The binder covers a patch of strands and flanking loops on a DUF4082 domain-containing protein from Chitinophagaceae, where an exposed strand edge lies beside hydrophobic and polar side chains. All structures and binding outcomes here are computed predictions, not measurements.

Target sequence: MKKIFAVTIVLASVLWSCKKDQPEVSKPETPGKSVKVLKNLLEHNEIVDTVLIANVNEFEVGMRFYSSTSGKITHLGCKMPSAGKYKVSLWDYGSKQLLASAVLDNYPDQFTYADITDIPAIANQRFVISIHTVVEGAKRPYYISRKKSSSASVYPFTAGNIVFEALHSKVSPVSVFPDAITQSNQSLVAGYPDIIFQ

Starting binder, an 86-residue minibinder: MSEEEKEKVLELAKQLKEAIKKLENGEFDPGFPPDKNGKYLGVAVQVGDKMIMVLYDNKTKDVEVFMDNKEDAKEAKKMIEEYLKQ

Predicted starting complex, target first:
């Protein structure tokens, strides 16, 4: 019977297309000191226990951070469990102004990045990086991470020159500054919005 | 817990039960579940400026509730566990 074959063909054709090609929107990795901040942290840190949140609300979720050194933010990125066009946003924390956003064609379970107009990052300036969990009107699951066997706060934590200070969130049907800080969820990294910092 | 919070906790329990059923029936997309850490499911809601989050470990069947008030979290955990048994 070819039913399994038919289902596999549909899903496999999408996967084979994505797997064999370089990303369609592949921007060259910036040479030199470019750092995929959250991606590198997740590969080399004790913050583990990736958890998928299913059947979720309409959240803007992310993290407040600063750089200890001056530099620039050159890309926005994300990693999401399902395919979709996810909006990732960078905000100035103090003014709550949107500085940049990108809509990313996410291939499941891989970090995807898009080039933005460079945003200067002055040392110790606070930003929020966030992802909106609604795609084309549909709520999407997202990842979380925590310290293994611990309910203690993970914040602050450092990835290279970047210091993440707090989890931010907000329920909203549209992308907005995520202004809520809940103490009980400071044991988590939620959503995987990311930056490339130089 | 406030009556609003109790209402939301029961709503989360219902959503979690439906998600558990979908996972057990293989009804999620092929890219789900995710990476090496496995089969945690979770649901969350915002009440006022605070978030209530519930995590479920599909292997151990344990429920973990994230709320600012620890006694409320214990109460919510019991409510969710009771609902899931139905």
């Amino acid at each position: 019977m070819k039913k399994i074959f038919a289902v596999t063909i549909v899903l496999a054709s999408v996967l084979w297309s994505c797997k064999k090609d370089q990303p369609e929107v592949s921007k060259p990795e910036t040479p030199g000191k470019s750092v995929k901040v959250l991606k590198n942290l997740l590969e080399h840190n004790e913050i583990v226990d990736t958890v998928l949140i299913a059947n979720v609300n309409e959240f803007e979720v992310g993290m407040r951070f600063y750089s200890s050194t001056s530099g620039k933010i050159t890309h926005l990125g994300c990693k999401m469990p399902s395919a979709g066009k996810y909006k990732v946003s960078l905000w100035d924390y103090g003014s709550k102004q949107l500085l940049a956003s990108a809509v990313l064609d996410n291939y499941p379970d891989q970090f995807t990045y898009a080039d933005i107009t460079d945003i200067p990052a002055i040392a110790n300036q606070r930003f929020v990086i966030s992802i909106h969990t609604v795609v084309e009107g549909a709520k999407r699951p997202y990842y979380i991470s925590r310290k293994k066997s611990s309910s203690a706060s993970v914040y602050p934590f450092t990835a290279g020159n970047i210091v993440f200070e707090a989890l931010h969130s907000k329920v909203s049907p549209v992308s907005v500054f995520p202004d809520a800080i809940t103490q009980s969820n400071q044991s988590l990294v939620a959503g995987y919005p990311d930056i490339i910092f130089q | 817990m406030s009556e609003e919070e109790k209402e939301k906790v029961l709503e989360l329990a219902k959503q979690l039960k439906e998600a558990i059923k979908k996972l057990e029936n293989g009804e999620f997309d092929p890219g789900f579940p995710p990476d090496k850490n496995g089969k945690y499911l979770g649901v969350a809601v915002q009440v006022g400026d605070k978030m209530i989050m519930v995590l479920y470990d599909n292997k151990t069947k344990d429920v973990e509730v994230f709320m600012d008030n620890k006694e409320d979290a214990k109460e919510a955990k019991k409510m969710i566990e009771e609902y899931l048994k139905q």

At the outset, the binder's first strand pairs through Gly42 with the backbone of target Leu52 and Ala54. Each candidate is compared with the parent, the best design so far.

The first candidate changes binder Gly31 to Lys, at a loop position with no lasting target contact. The predicted effect on binding is favorable, and it becomes the parent. Lys31 finds no steady partner either, but the pose shifts: binder Val43 gains target Val56, while binder Gln46 leaves Val171. Any benefit seems indirect.

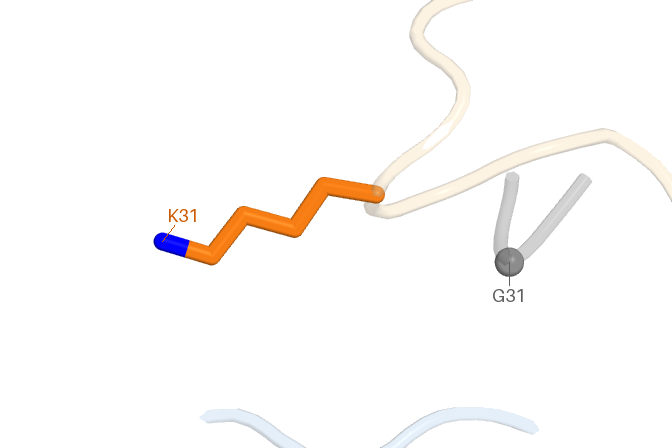
Gly31 to Lys, with no target residue near enough to draw; close-ups show old side chains gray, new ones orange and target residues blue. Throughout, dashed lines are the polar contacts of just the one model drawn; the text counts only contacts that most of the models share.

Next come Gln15 to Gly and Pro30 to Ala. Gln15, in the first helix, grazes target Asn57, and loop residue Pro30 has no steady contact. The predicted consequence is greatly strengthened binding, and both carry forward. In a shifted pose, Gly15 only brushes Val56, while Ala30 rests against target Leu52 and Pro81. Binder Asp29 hydrogen-bonds to Ser82, and Lys31 gains backbone pairing with Pro81 and a salt bridge to Asp109. Removing proline may let the loop settle, though neither substitution is tested alone.

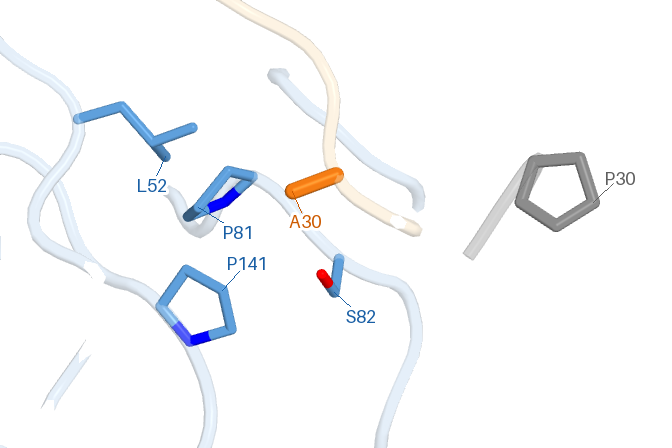
Pro30 to Ala, with target Leu52, Pro81, Ser82 and Pro141.

Lys85 to Ser alters a residue in the binder's second helix that makes no steady target contact. The modeled complex appears less stable than the parent's, so Lys85 stays. Serine makes no contact either, leaving the decline unexplained.

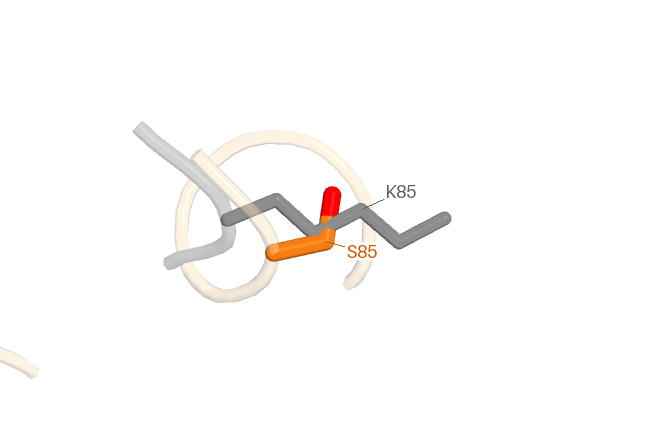
Lys85 to Ser, with no target residue near enough to draw.

Leu41 to Gly removes a first-strand side chain that only skims target Val51, Leu52 and Ala54. All told, this variant is predicted to bind far more weakly, and it is dropped. The model cannot place it reliably. Glycine may loosen the strand that pairs with the target.

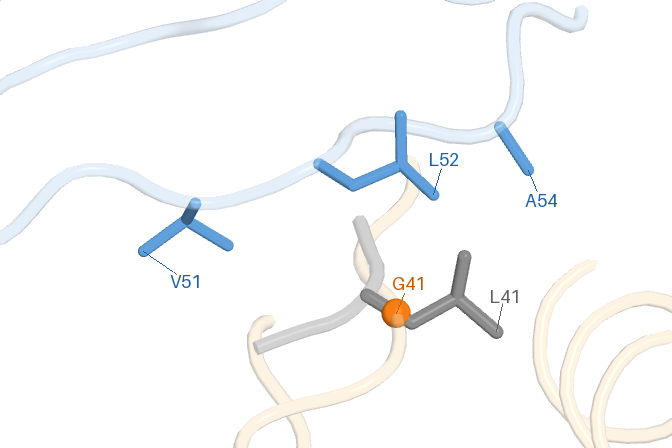
Leu41 to Gly, with target Val51, Leu52 and Ala54.

The next candidate combines Ala44 to Tyr, Leu55 to Ser and Tyr56 to Arg, all in binder strands. Ala44 touches target Phe59, Leu55 lies against Ile144 and Arg146, and Tyr56 has no regular partner. Built from the parent, it is predicted to be much the stronger binder, and replaces it. Tyr44 spans Phe59, Ile144 and Ser169, hydrogen-bonding to the serine. Ser55 touches Val51, and Arg56 stays unengaged. Binder Lys31 loses its salt bridge but gains Pro108. The ring plausibly fills space that alanine leaves empty, although the substitutions share the credit.

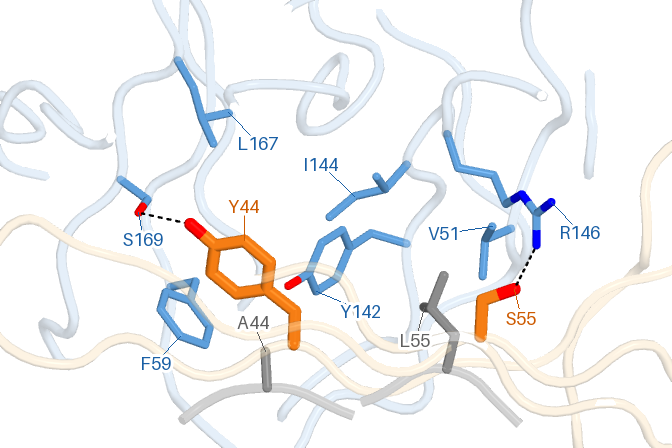
Ala44 to Tyr and Leu55 to Ser, with target Val51, Phe59, Ile144, Arg146 and Ser169.

Phe32 to Ile and Tyr44 to Phe follow. Loop residue Phe32 leans on target Leu52, and Tyr44 contacts Phe59, Ile144 and Ser169. The computed verdict on binding is strongly unfavorable, and neither is kept. Ile32 still meets Leu52, while Phe44 touches Phe59 and Leu188 and has no hydroxyl for Ser169. Binder Gln46 also loses its bond to that serine's backbone. These polar losses may matter, but Ile32 could contribute.

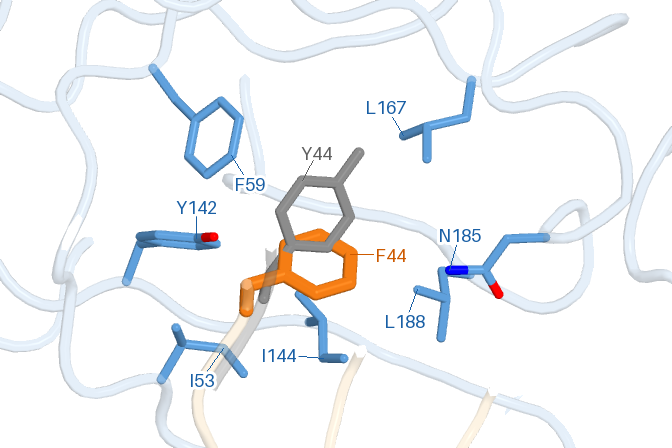
Tyr44 to Phe, with target Phe59, Ile144 and Leu188.

Asp68 to Ser shortens a binder loop residue that sits against target Gln183 and hydrogen-bonds to the backbone and side chain of Ser184. The expected result is severely weakened binding, so the parent stands. No dependable pose emerges. Serine probably lacks the reach and the carboxylate needed to hold this target loop.

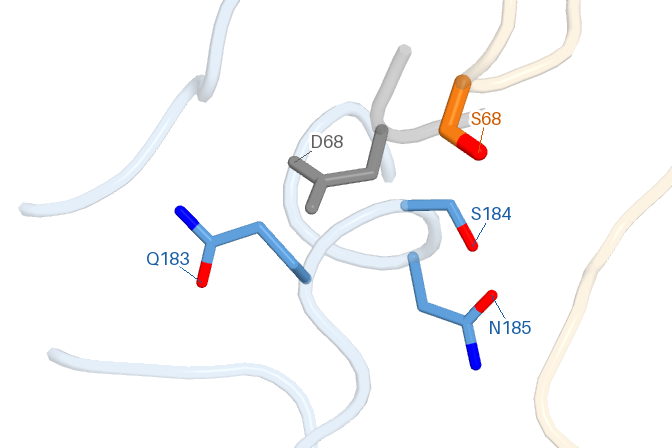
Asp68 to Ser, with target Gln183, Ser184 and Asn185.

Gln46 to Arg replaces a first-strand residue that touches target Phe59 and Ile181 and hydrogen-bonds to Ser169. With arginine, the modeled complex appears about as stable as the parent's, and Gln46 is retained. Arg46 preserves those interactions and adds bonds to the backbone of Asp179 and Ala180, but binder Asp68 loses its bonds to Ser184. Gains and losses may cancel.

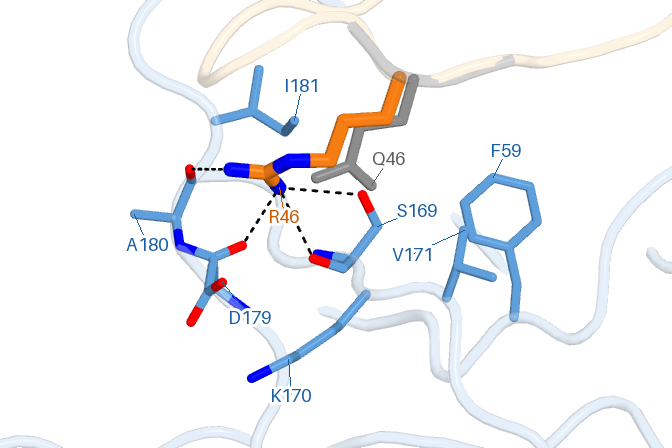
Gln46 to Arg, with target Phe59, Ser169, Asp179, Ala180 and Ile181.

Another candidate pairs Gln46 to Phe with Ser55 to Phe. Gln46 links target Phe59, Ser169 and Ile181, while Ser55 touches Val51. Overall, the variant is expected to bind much more weakly and is set aside. The pose moves, leaving Phe46 with only Phe59 and separating binder Tyr44 from Ser169. Phe55 adds Ile144 and Arg146, but this extra packing apparently cannot offset the lost hydrogen bonds.

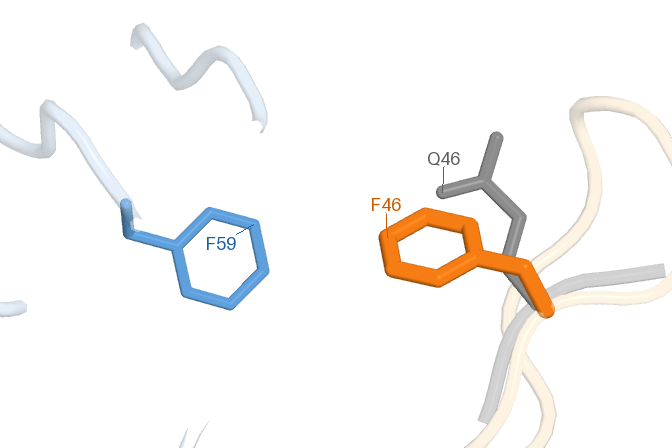
Gln46 to Phe, with target Phe59.

Val43 to Trp comes with Lys70 to Leu. First-strand Val43 rests on target Val56, and Lys70, in the second helix, grazes Ser151. Against the parent, this is by far the weaker binder in the model, and it goes no further. Trp43 meets Ala54 and Asn55, Leu70 has no steady contact, and the shifted pose pulls binder Phe28 and Ala30 off Leu52. Tryptophan's bulk is a plausible cause, though it is not isolated.

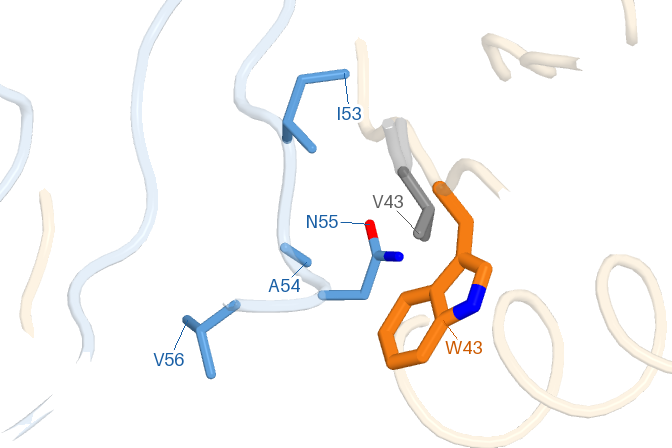
Val43 to Trp, with target Ile53, Ala54, Asn55 and Val56.

Tyr44 to Ile alone replaces the side chain spanning target Phe59, Ile144 and Ser169. The prediction for binding is sharply unfavorable, so tyrosine remains. The variant has no trustworthy placement. Isoleucine is hydrophobic but shorter and lacks a hydroxyl, suggesting that this site rewards reach and hydrogen bonding together.

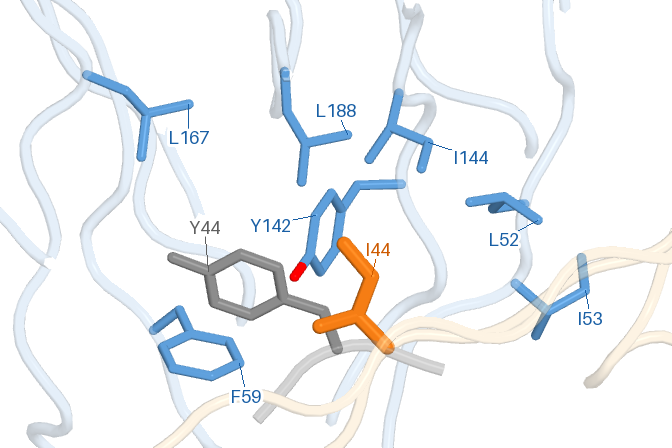
Tyr44 to Ile, with target Phe59, Tyr142, Ile144 and Leu167.

Ala30 to Tyr enlarges a loop residue nestled among target Leu52, Pro81 and Pro141. The computed consequence is much weaker binding, and alanine is kept. The model settles on no convincing pose, perhaps because the ring cannot fit the methyl group's niche.

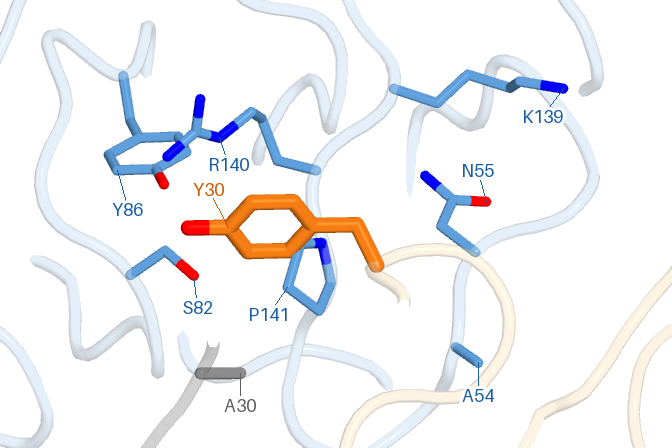
Ala30 to Tyr, with target Ala54, Ser82, Arg140 and Pro141.

Phe66 to Tyr adds a hydroxyl to a third-strand ring lying against target Arg146 and Ser150. The predicted complex appears far less stable than the parent's, which stays in place. Tyr66 keeps both neighbors and hydrogen-bonds to Arg146, yet binder Tyr44 and Gln46 each lose a bond to Ser169. Accommodating the hydroxyl may disturb the fit elsewhere.

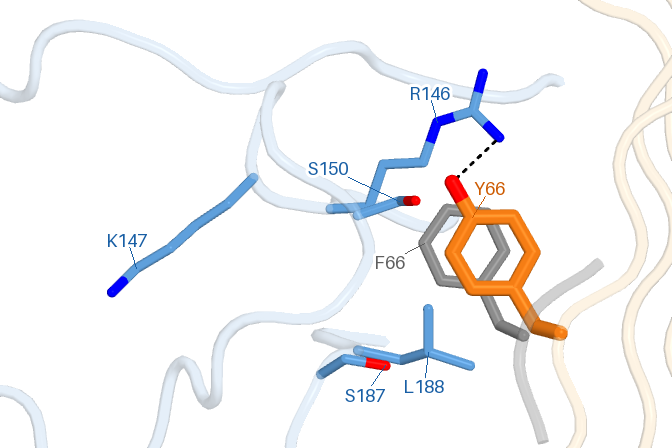
Phe66 to Tyr, with target Arg146, Lys147 and Ser150.

Ala30 to Glu, Lys31 to Val and Tyr44 to Gln arrive together. Ala30 sits among target Leu52, Pro81 and Pro141. Lys31 touches Pro108 and Asp109 and bonds through its backbone to Pro81 and Tyr143, while Tyr44 spans Phe59, Ile144 and Ser169. In sum, the variant is predicted to bind far more weakly and is discarded. Glu30 keeps alanine's neighbors, and Val31 keeps the backbone bonds but loses Pro108. Gln44 trades tyrosine's partners for Ile53 and a hydrogen bond to Tyr142. That trade is a likely cost, though burying glutamate's charge could also hurt.

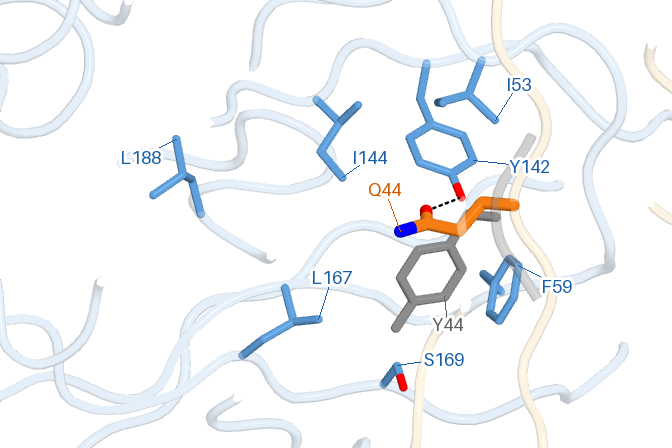
Tyr44 to Gln, with target Ile53, Phe59, Tyr142, Ile144 and Ser169.

A further candidate carries Lys31 to Asp, Gln46 to Met and Lys50 to Asp. Lys31 engages target Pro81, Pro108, Asp109 and Tyr143, Gln46 engages Phe59, Ser169 and Ile181, and second-strand Lys50 touches Gln183. Relative to the parent, it is modeled as much the weaker binder and is not adopted. The pose shifts: Asp31 only brushes Pro81 and Pro108, Met46 retains just Phe59, and Asp50 meets Thr182. Repulsion from target Asp109 and the missing Ser169 bonds could both contribute.

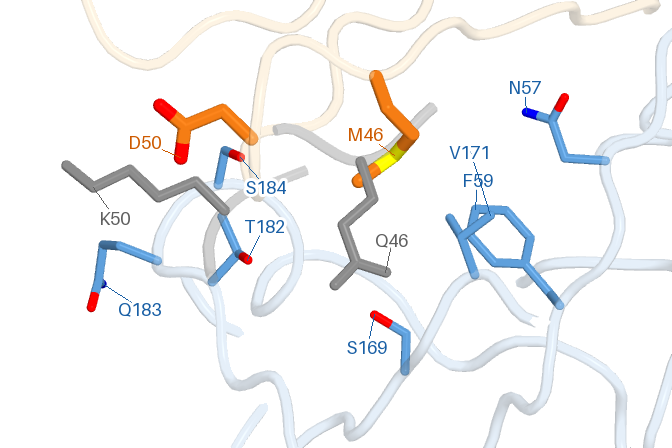
Gln46 to Met and Lys50 to Asp, with target Phe59, Ser169, Thr182 and Gln183.

The best design overall is the fifth candidate, carrying Gln15 to Gly, Pro30 to Ala, Gly31 to Lys, Ala44 to Tyr, Leu55 to Ser and Tyr56 to Arg. It is predicted to bind far better than the starting design, with a confidently modeled interface.

Final sequence: MSEEEKEKVLELAKGLKEAIKKLENGEFDAKFPPDKNGKYLGVYVQVGDKMIMVSRDNKTKDVEVFMDNKEDAKEAKKMIEEYLKQ

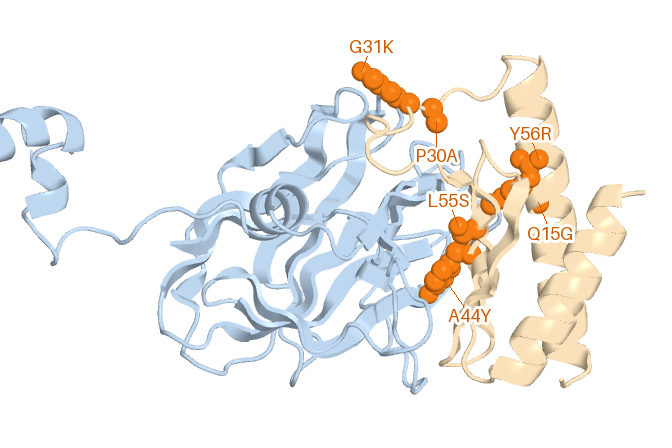
The whole final complex, with the target pale blue, the binder pale orange and side chains that differ from the start as orange spheres.

For this target, the predictions favor a binder strand paired with the edge at Leu52 and Ala54, with Leu41 retained and probably a compact residue at binder position 43. The preceding loop suits a small residue at 30 and lysine at 31, whose backbone engages target Pro81 and Tyr143. Binder position 44 does best with tyrosine, covering target Phe59 and Ile144 while bonding to Ser169. Position 46 appears to need a long hydrogen-bonding side chain, with glutamine and arginine about equal. Binder Phe66 suits target Arg146 and Ser150, and Asp68 holds Ser184.

The predictions disfavor glycine at 41, tyrosine at 30 or 66, isoleucine at 44, and serine at 68 or 85. Combined substitutions also caution, less directly, against bulk at 43, acidic residues at 30 or 31, and nonpolar replacements that give up the hydrogen bonds to target Ser169.